Scientist: The target is a DUF2299 domain-containing protein from Thermococcus, and the binder is a nanobody of 119 residues. Both are numbered sequentially along the chains shown here.

Target sequence: MAGTHETIEVIKGIIHILEQAKMPSGIHIENSRDVTVEGNILINCGIEVKNSEKVEVFANRVDDKTRGEVIELLYDLIALLKYQPRDRSKIKEVLSKIKQIAEPVYYALISVSTLKDIMGL

Starting nanobody: QVQLVESGGGLVQAGGSLRLSCGASGTYDIILSMGWYRQASGKQRELVASIVDEDEERYADSVKGRFTISRDNAKNTVYLQMNSLKPEDTAVYYCKAKFLGSLSFEDYWGQGTQVTVSS

How does the starting design sit?

Colleague: All three CDRs face a mostly helical surface. In CDR1, Ile30 and Leu32 rest against the target's Tyr83, and Leu32 also meets Ala79. In CDR2, Val52 covers Ala79, Asp53 and Asp55 pair with Lys82, Glu56 pairs with Lys12 and Lys82, and Arg58 lies against Ile71 and Tyr75. In CDR3, Lys96 pairs with the target's Glu72 and Lys98 with Asp76, Leu100 touches Tyr83, Phe105 touches Leu80, and the backbone of Leu103 hydrogen-bonds to Lys90. Every structure and ranking we discuss is a computed estimate of interface quality, and no experiment stands behind any of them.

Scientist: The first mutant has three edits: leucine 32 to asparagine, arginine 58 to threonine and leucine 100 to phenylalanine. These are the residues you place against Ala79 and Tyr83, Ile71 and Tyr75, and Tyr83. What happens?

Colleague: It ranks lower than the starting design, which stays the working design. The model finds no placement it trusts, so there are no new contacts to read. One plausible reason is that asparagine is too polar for the greasy spot Leu32 occupies, but the three edits can't be separated.

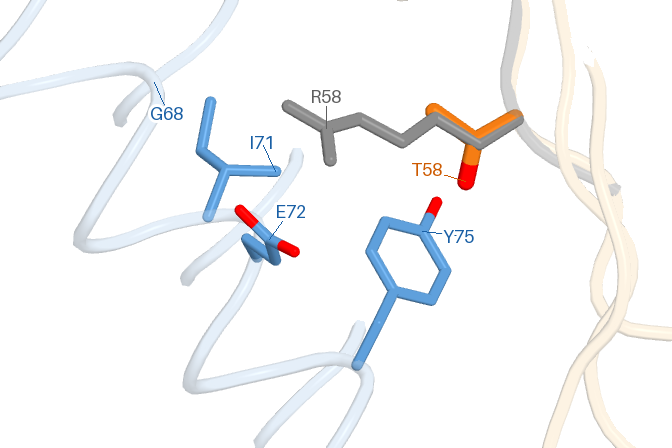
Arginine 58 to threonine in the binder, with the mutant laid onto the earlier design's pose; the old side chain is gray, the new one orange, and target residues Gly68, Ile71, Glu72 and Tyr75 are blue. In every panel, a dashed line is a polar contact in that particular model; only those that persist from model to model count as bonds in the text.

Scientist: Next, all in CDR3: lysine 98 to arginine, leucine 100 to tryptophan and phenylalanine 105 to alanine. The old residues meet Asp76, Tyr83 and Leu80 in turn. Better or worse?

Colleague: This mutant comes out far ahead in the prediction and becomes the working design. Arg98 now pairs with both Glu72 and Asp76, and Trp100 lies across the target's Leu80, Lys90, Glu93 and Val94. Ala105 makes almost no contact. Elsewhere, Asp29 gains a salt bridge with Lys90 and Leu32 reaches Leu80, while Leu103 loses its hydrogen bond. The likely reason is tryptophan's large aromatic surface together with an arginine serving two acids, though no single edit can take the credit. One blemish is that the binder's Asp107 now sits near Glu72, like charge facing like.

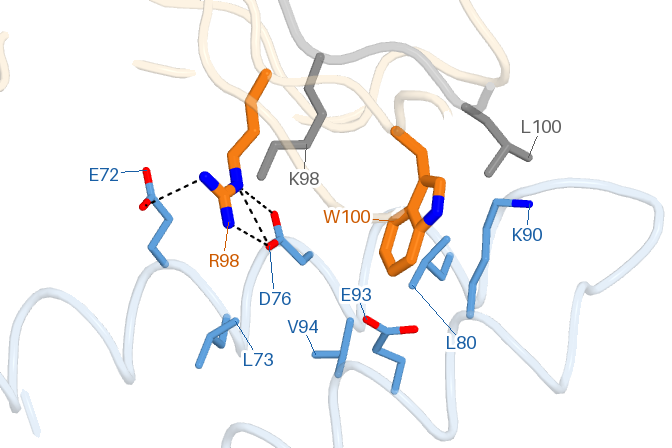
Leucine 100 to tryptophan and lysine 98 to arginine in the binder, with target residues Glu72, Leu73, Asp76, Leu80, Lys90, Glu93 and Val94.

Scientist: The next mutant changes aspartate 29 to phenylalanine, valine 52 to isoleucine and leucine 103 to aspartate. In the working design, Asp29 pairs with Lys90, Val52 covers Tyr75 and Ala79, and Leu103 only grazes Glu93. Does it help?

Colleague: No, this one is disfavored by the calculation, and the working design stands. Ile52 keeps its neighbors and adds Ile78, but Phe29 makes only slight contact with Tyr83, and Asp103 still just grazes Glu93. Glu56 also loses its packing against Lys12. Phenylalanine has no charge to offer Lys90, which may be part of the cost.

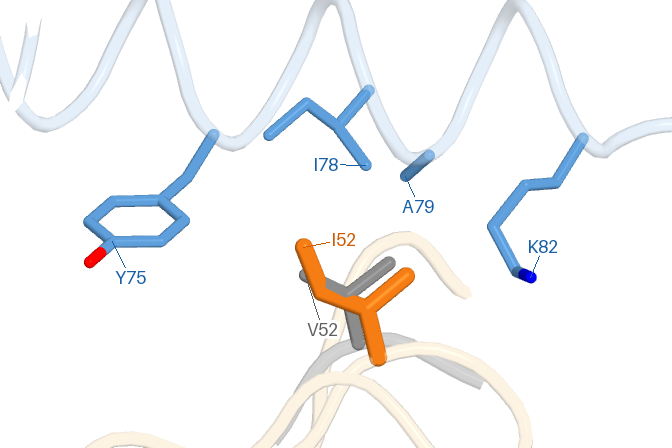
Valine 52 to isoleucine in the binder, with target residues Tyr75, Ile78, Ala79 and Lys82.

Scientist: Then aspartate 29 to histidine, leucine 32 to asparagine and arginine 98 to glutamine. That touches the Lys90 salt bridge, the packing on Ala79 and Leu80, and the pairing with Glu72 and Asp76. How does it fare?

Colleague: By the model, it is much less likely to bind, and nothing carries forward. No reliable pose emerges, so the new side chains can't be assigned contacts. Glutamine is polar but uncharged, so it probably can't replace an arginine between two acids.

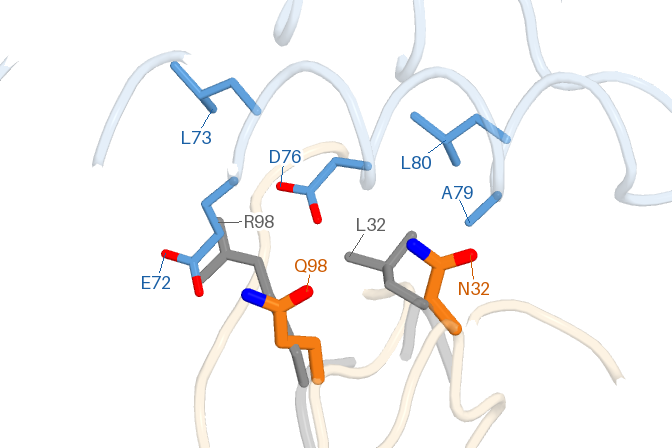
Leucine 32 to asparagine and arginine 98 to glutamine in the binder, with the mutant laid onto the earlier design's pose and target residues Glu72, Leu73, Asp76, Ala79 and Leu80.

Scientist: What about gentler swaps? Leucine 32 goes to isoleucine and arginine 58 to lysine, along with lysine 96 to threonine. Arg58 now pairs with Glu19 and lies on Tyr75, and Lys96 pairs with Glu72.

Colleague: The mutant is predicted to be strongly deleterious, so the working design is unchanged. Again the placement is too uncertain to read. Two of the edits preserve the character of the side chain, but threonine gives up the positive charge facing Glu72, and that is the simplest suspect.

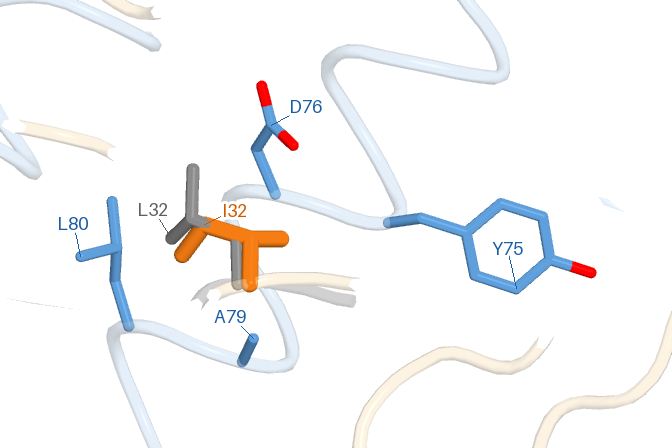
Leucine 32 to isoleucine in the binder, with target residues Tyr75, Asp76, Ala79 and Leu80.

Scientist: Suppose lysine 96 is left alone. This mutant has aspartate 29 to glutamate, leucine 32 to isoleucine and arginine 58 to tyrosine. The old residues serve Lys90, the Ala79 and Leu80 patch, and Glu19 with Tyr75.

Colleague: It still falls far behind in the prediction and is not kept. The model commits to no pose. Tyrosine could in principle lie on Tyr75, but it carries no positive charge for Glu19, which may matter. How much the isoleucine adds is unclear.

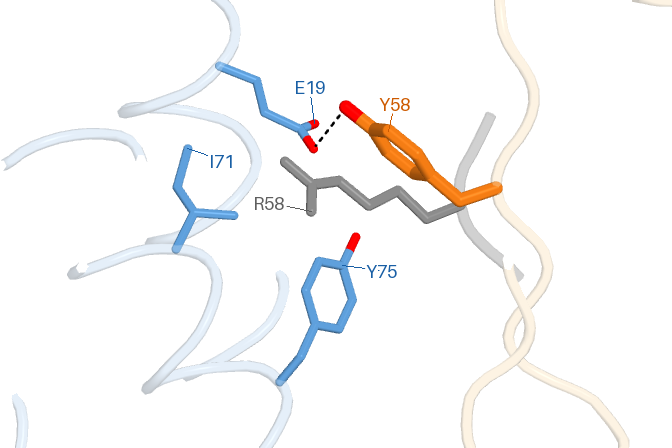
Arginine 58 to tyrosine in the binder, with target residues Glu19, Ile71 and Tyr75.

Scientist: Now three basic residues change at once: arginine 58 to glutamine, lysine 96 to asparagine and arginine 98 to threonine. Between them they pair with Glu19, Glu72 and Asp76. Can polar side chains stand in?

Colleague: Not according to the calculation, which strongly disfavors this mutant, so the working design holds. No dependable interface is predicted. The inference is straightforward: three positive charges facing acids are gone, and neutral groups don't make up for them.

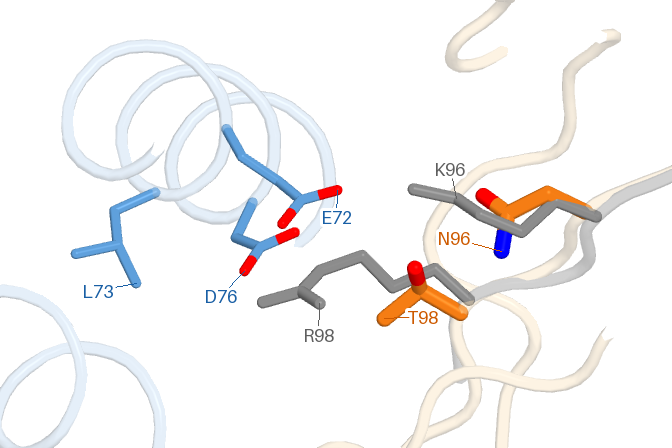
Arginine 98 to threonine and lysine 96 to asparagine in the binder, with the mutant laid onto the earlier design's pose and target residues Glu72, Leu73 and Asp76.

Scientist: Then a mutant that keeps its charges: aspartate 29 to glutamate, arginine 58 to lysine and serine 104 to asparagine. Ser104 merely brushes Glu93. Do the salt bridges survive?

Colleague: They do, yet the mutant ranks lower and is set aside. Glu29 still pairs with Lys90, Lys58 still pairs with Glu19 and lies on Tyr75, and Asn104 lightly touches Glu93 and Lys97. Ile30 even gains contact with Lys90. The contacts don't explain this result.

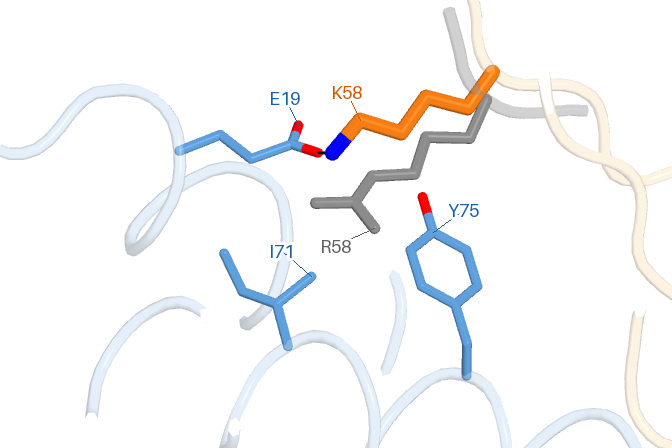
Arginine 58 to lysine in the binder, with target residues Glu19, Ile71 and Tyr75.

Scientist: Next come leucine 32 to phenylalanine, arginine 58 to asparagine and aspartate 107 to glycine. The last removes the acid sitting near Glu72. Is that enough to help?

Colleague: Not in this company. The mutant is much less likely to bind, by the model, and the working design remains. It has no trustworthy pose. Asparagine's lack of charge opposite Glu19 is a reasonable suspect, but phenylalanine at 32 can't be cleared or blamed.

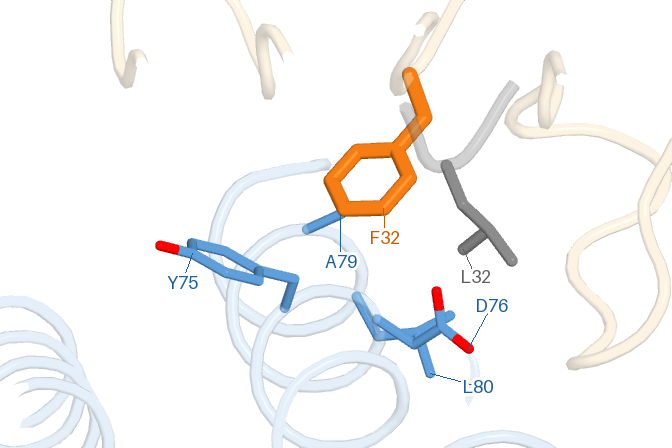
Leucine 32 to phenylalanine in the binder, with target residues Tyr75, Asp76, Ala79 and Leu80.

Scientist: Now aspartate 29 to tyrosine, isoleucine 30 to methionine and aspartate 55 to tyrosine. The two aspartates pair with Lys90 and Lys82, and Ile30 rests on Tyr83. Could extra bulk pay off?

Colleague: This mutant comes out behind in the prediction and isn't adopted. The bulk does find partners: Tyr29 lies on Tyr83 and Lys90 and hydrogen-bonds to Asp87, while Met30 covers Ala79, Leu80 and Tyr83. But Tyr55 hardly meets Lys82. Losing two acids that face lysines probably outweighs the added packing.

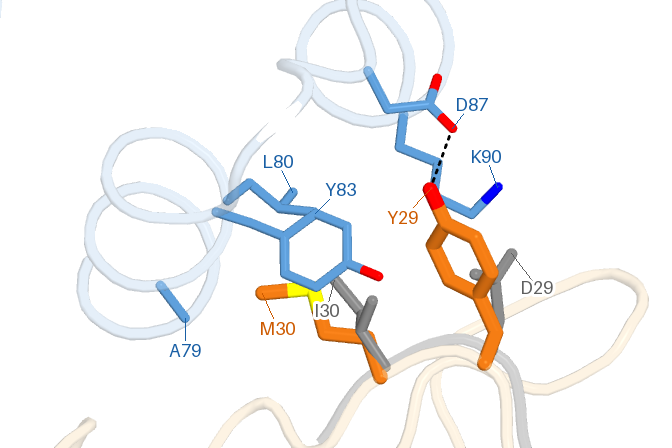
Isoleucine 30 to methionine and aspartate 29 to tyrosine in the binder, with target residues Ala79, Leu80, Tyr83, Asp87 and Lys90.

Scientist: The next has valine 52 to aspartate, arginine 98 to histidine and aspartate 107 to tyrosine. Val52 covers Tyr75 and Ala79, Arg98 pairs with Glu72 and Asp76, and Asp107 is the awkward neighbor of Glu72.

Colleague: It is predicted to be deleterious, so the working design stays. The binder also takes a different pose, which blurs any residue-by-residue comparison. There, Asp52 pairs with Lys12, His98 hydrogen-bonds to Glu72 and lies on Tyr75, and Tyr107 packs against Glu72. The loss of arginine's two salt bridges is a likely factor.

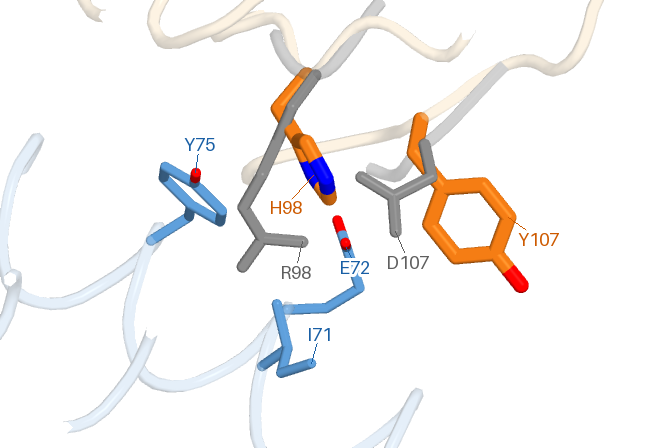
Arginine 98 to histidine and aspartate 107 to tyrosine, with the old binder laid onto the new pose and target residues Ile71, Glu72 and Tyr75.

Scientist: Then valine 52 to leucine, arginine 98 to phenylalanine and tryptophan 100 to aspartate. That replaces the aromatic lying over Leu80, Lys90, Glu93 and Val94. What does the model make of it?

Colleague: It ranks far lower, and nothing is carried forward. The pose shifts: Leu52 covers Ala79 and Lys82, Phe98 covers Asp76 and Leu80, and Asp100 ends up by Tyr83 and Asp87. Tyr37 gains contact with Glu72, but the salt bridges from Asp29 and Asp55 disappear. An acid beside the target's Asp87 invites repulsion, which may contribute.

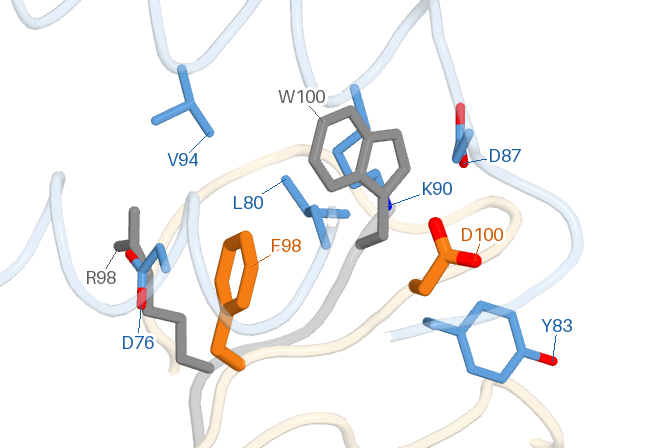
Tryptophan 100 to aspartate and arginine 98 to phenylalanine, with the old binder laid onto the new pose and target residues Asp76, Leu80, Tyr83, Asp87, Lys90 and Val94.

Scientist: Here is arginine 58 to glycine, arginine 98 to threonine and aspartate 107 to methionine. Two basic partners of the target's acids go, and so does the acid near Glu72.

Colleague: The calculation strongly disfavors it, and the working design is kept. No clear interface forms. Relieving the clash of charge at 107 apparently can't offset losing both arginines, if that is indeed the cause.

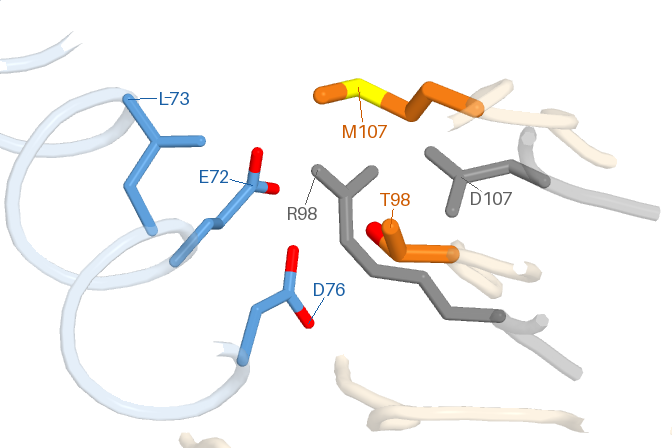
Arginine 98 to threonine and aspartate 107 to methionine in the binder, with target residues Glu72, Leu73 and Asp76.

Scientist: This mutant leaves the arginines alone: glutamate 56 to threonine, glutamate 57 to threonine and aspartate 107 to asparagine. Glu56 pairs with Lys12 and packs on Lys82, Glu57 has no steady contact, and Asp107 faces Glu72.

Colleague: It is predicted to be beneficial, a plain gain, and becomes the working design. Thr56 packs on Lys12, Tyr75 and Ile78 and hydrogen-bonds to Lys82, Thr57 barely reaches Tyr75, and Asn107 hydrogen-bonds to Glu72. Asp55 trades its Lys82 salt bridge for a backbone hydrogen bond to Lys12. Asparagine removes a like-charge conflict, a sensible partial reason, but the edits aren't isolated.

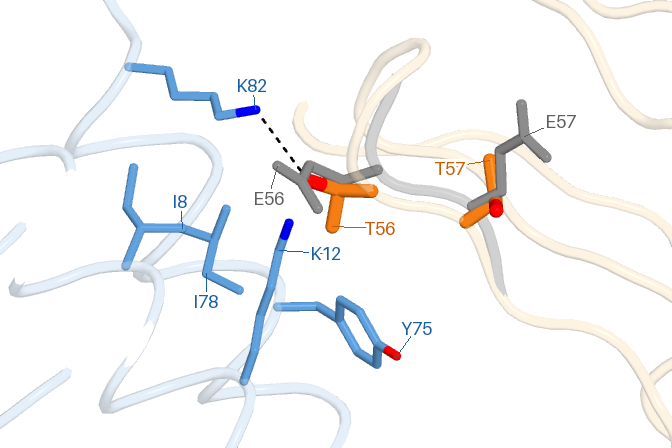
Glutamate 56 to threonine and glutamate 57 to threonine in the binder, with target residues Ile8, Lys12, Tyr75, Ile78 and Lys82.

Scientist: From there, isoleucine 30 to asparagine, threonine 56 to alanine and arginine 98 to asparagine. Ile30 now rests on Tyr83 and Lys90, and the other two hold the contacts you've described.

Colleague: The mutant falls far behind, so the working design stands. The model gives no firm pose. Asparagine at 98 again lacks the charge for Glu72 and Asp76, and that is the likeliest problem; alanine's share is unknown.

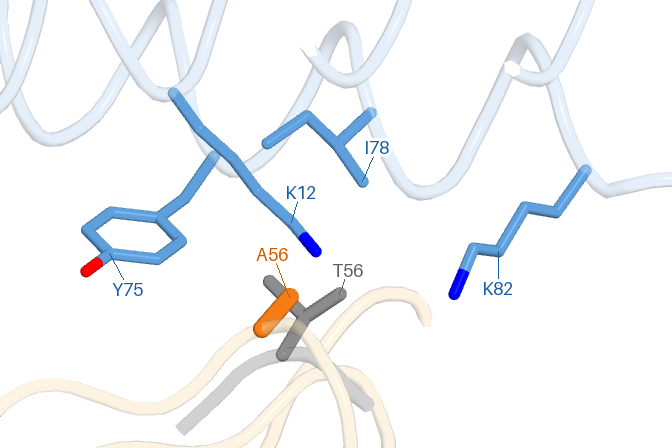
Threonine 56 to alanine in the binder, with target residues Lys12, Tyr75, Ile78 and Lys82.

Scientist: And isoleucine 30 to leucine, glutamate 54 to proline and serine 104 to aspartate? Neither Glu54 nor Ser104 has a steady partner.

Colleague: It is predicted to be neutral, so the working design isn't replaced. Leu30 keeps Tyr83 but loses Lys90, Pro54 touches nothing steadily, and Asp104 forms a salt bridge with Lys97. Leucine and isoleucine are similarly greasy, which fits the small effect.

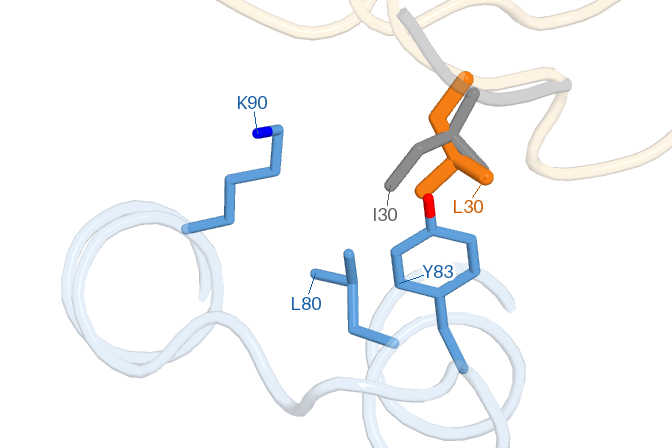
Isoleucine 30 to leucine in the binder, with target residues Leu80, Tyr83 and Lys90.

Scientist: So which design is best overall?

Colleague: The one carrying arginine 98, tryptophan 100, alanine 105, threonines 56 and 57, and asparagine 107. It ranks far above the start, with moderate confidence in its predicted interface.

Final design: QVQLVESGGGLVQAGGSLRLSCGASGTYDIILSMGWYRQASGKQRELVASIVDEDTTRYADSVKGRFTISRDNAKNTVYLQMNSLKPEDTAVYYCKARFWGSLSAENYWGQGTQVTVSS

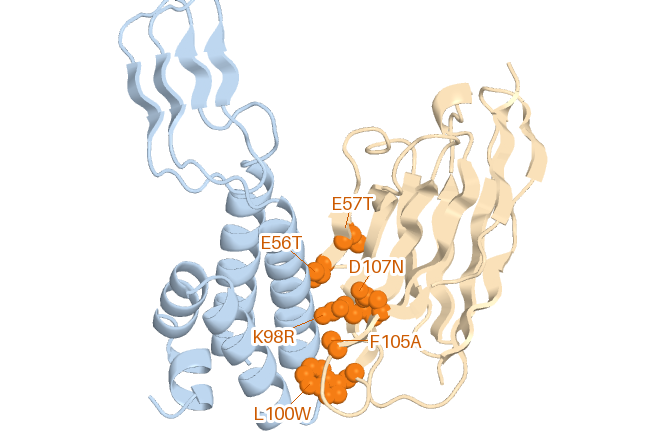
The whole final complex, with the target pale blue, the binder pale orange, and the side chains that differ from the start shown as orange spheres.

Scientist: What does this target want from a binder?

Colleague: The predictions favor matching its charges around a greasy center. Glu72 and Asp76 call for a positive side chain at 98, ideally arginine: glutamine, threonine, histidine, phenylalanine and asparagine there all appear in lower-ranked mutants. Lysine at 96, also facing Glu72, and arginine at 58, facing Glu19, look worth keeping. Even lysine at 58 appears only in mutants that rank lower, for reasons the contacts don't show.

On the other side, aspartate at 29 suits Lys90, and Asp53 pairs with Lys82. For the center, the predictions favor leucine at 32, valine at 52, a greasy residue at 30, where leucine does about as well as isoleucine, and a broad aromatic at 100, where tryptophan belongs to the big gain. Threonine at 56 and asparagine at 107 arrive together in the later gain, so their separate worth is open.

What to avoid is an acid near Glu72 or Asp87, and neutral replacements for the basic residues facing the target's acids. Since the edits always come in groups, treat each position as a strong hint, not a proven rule.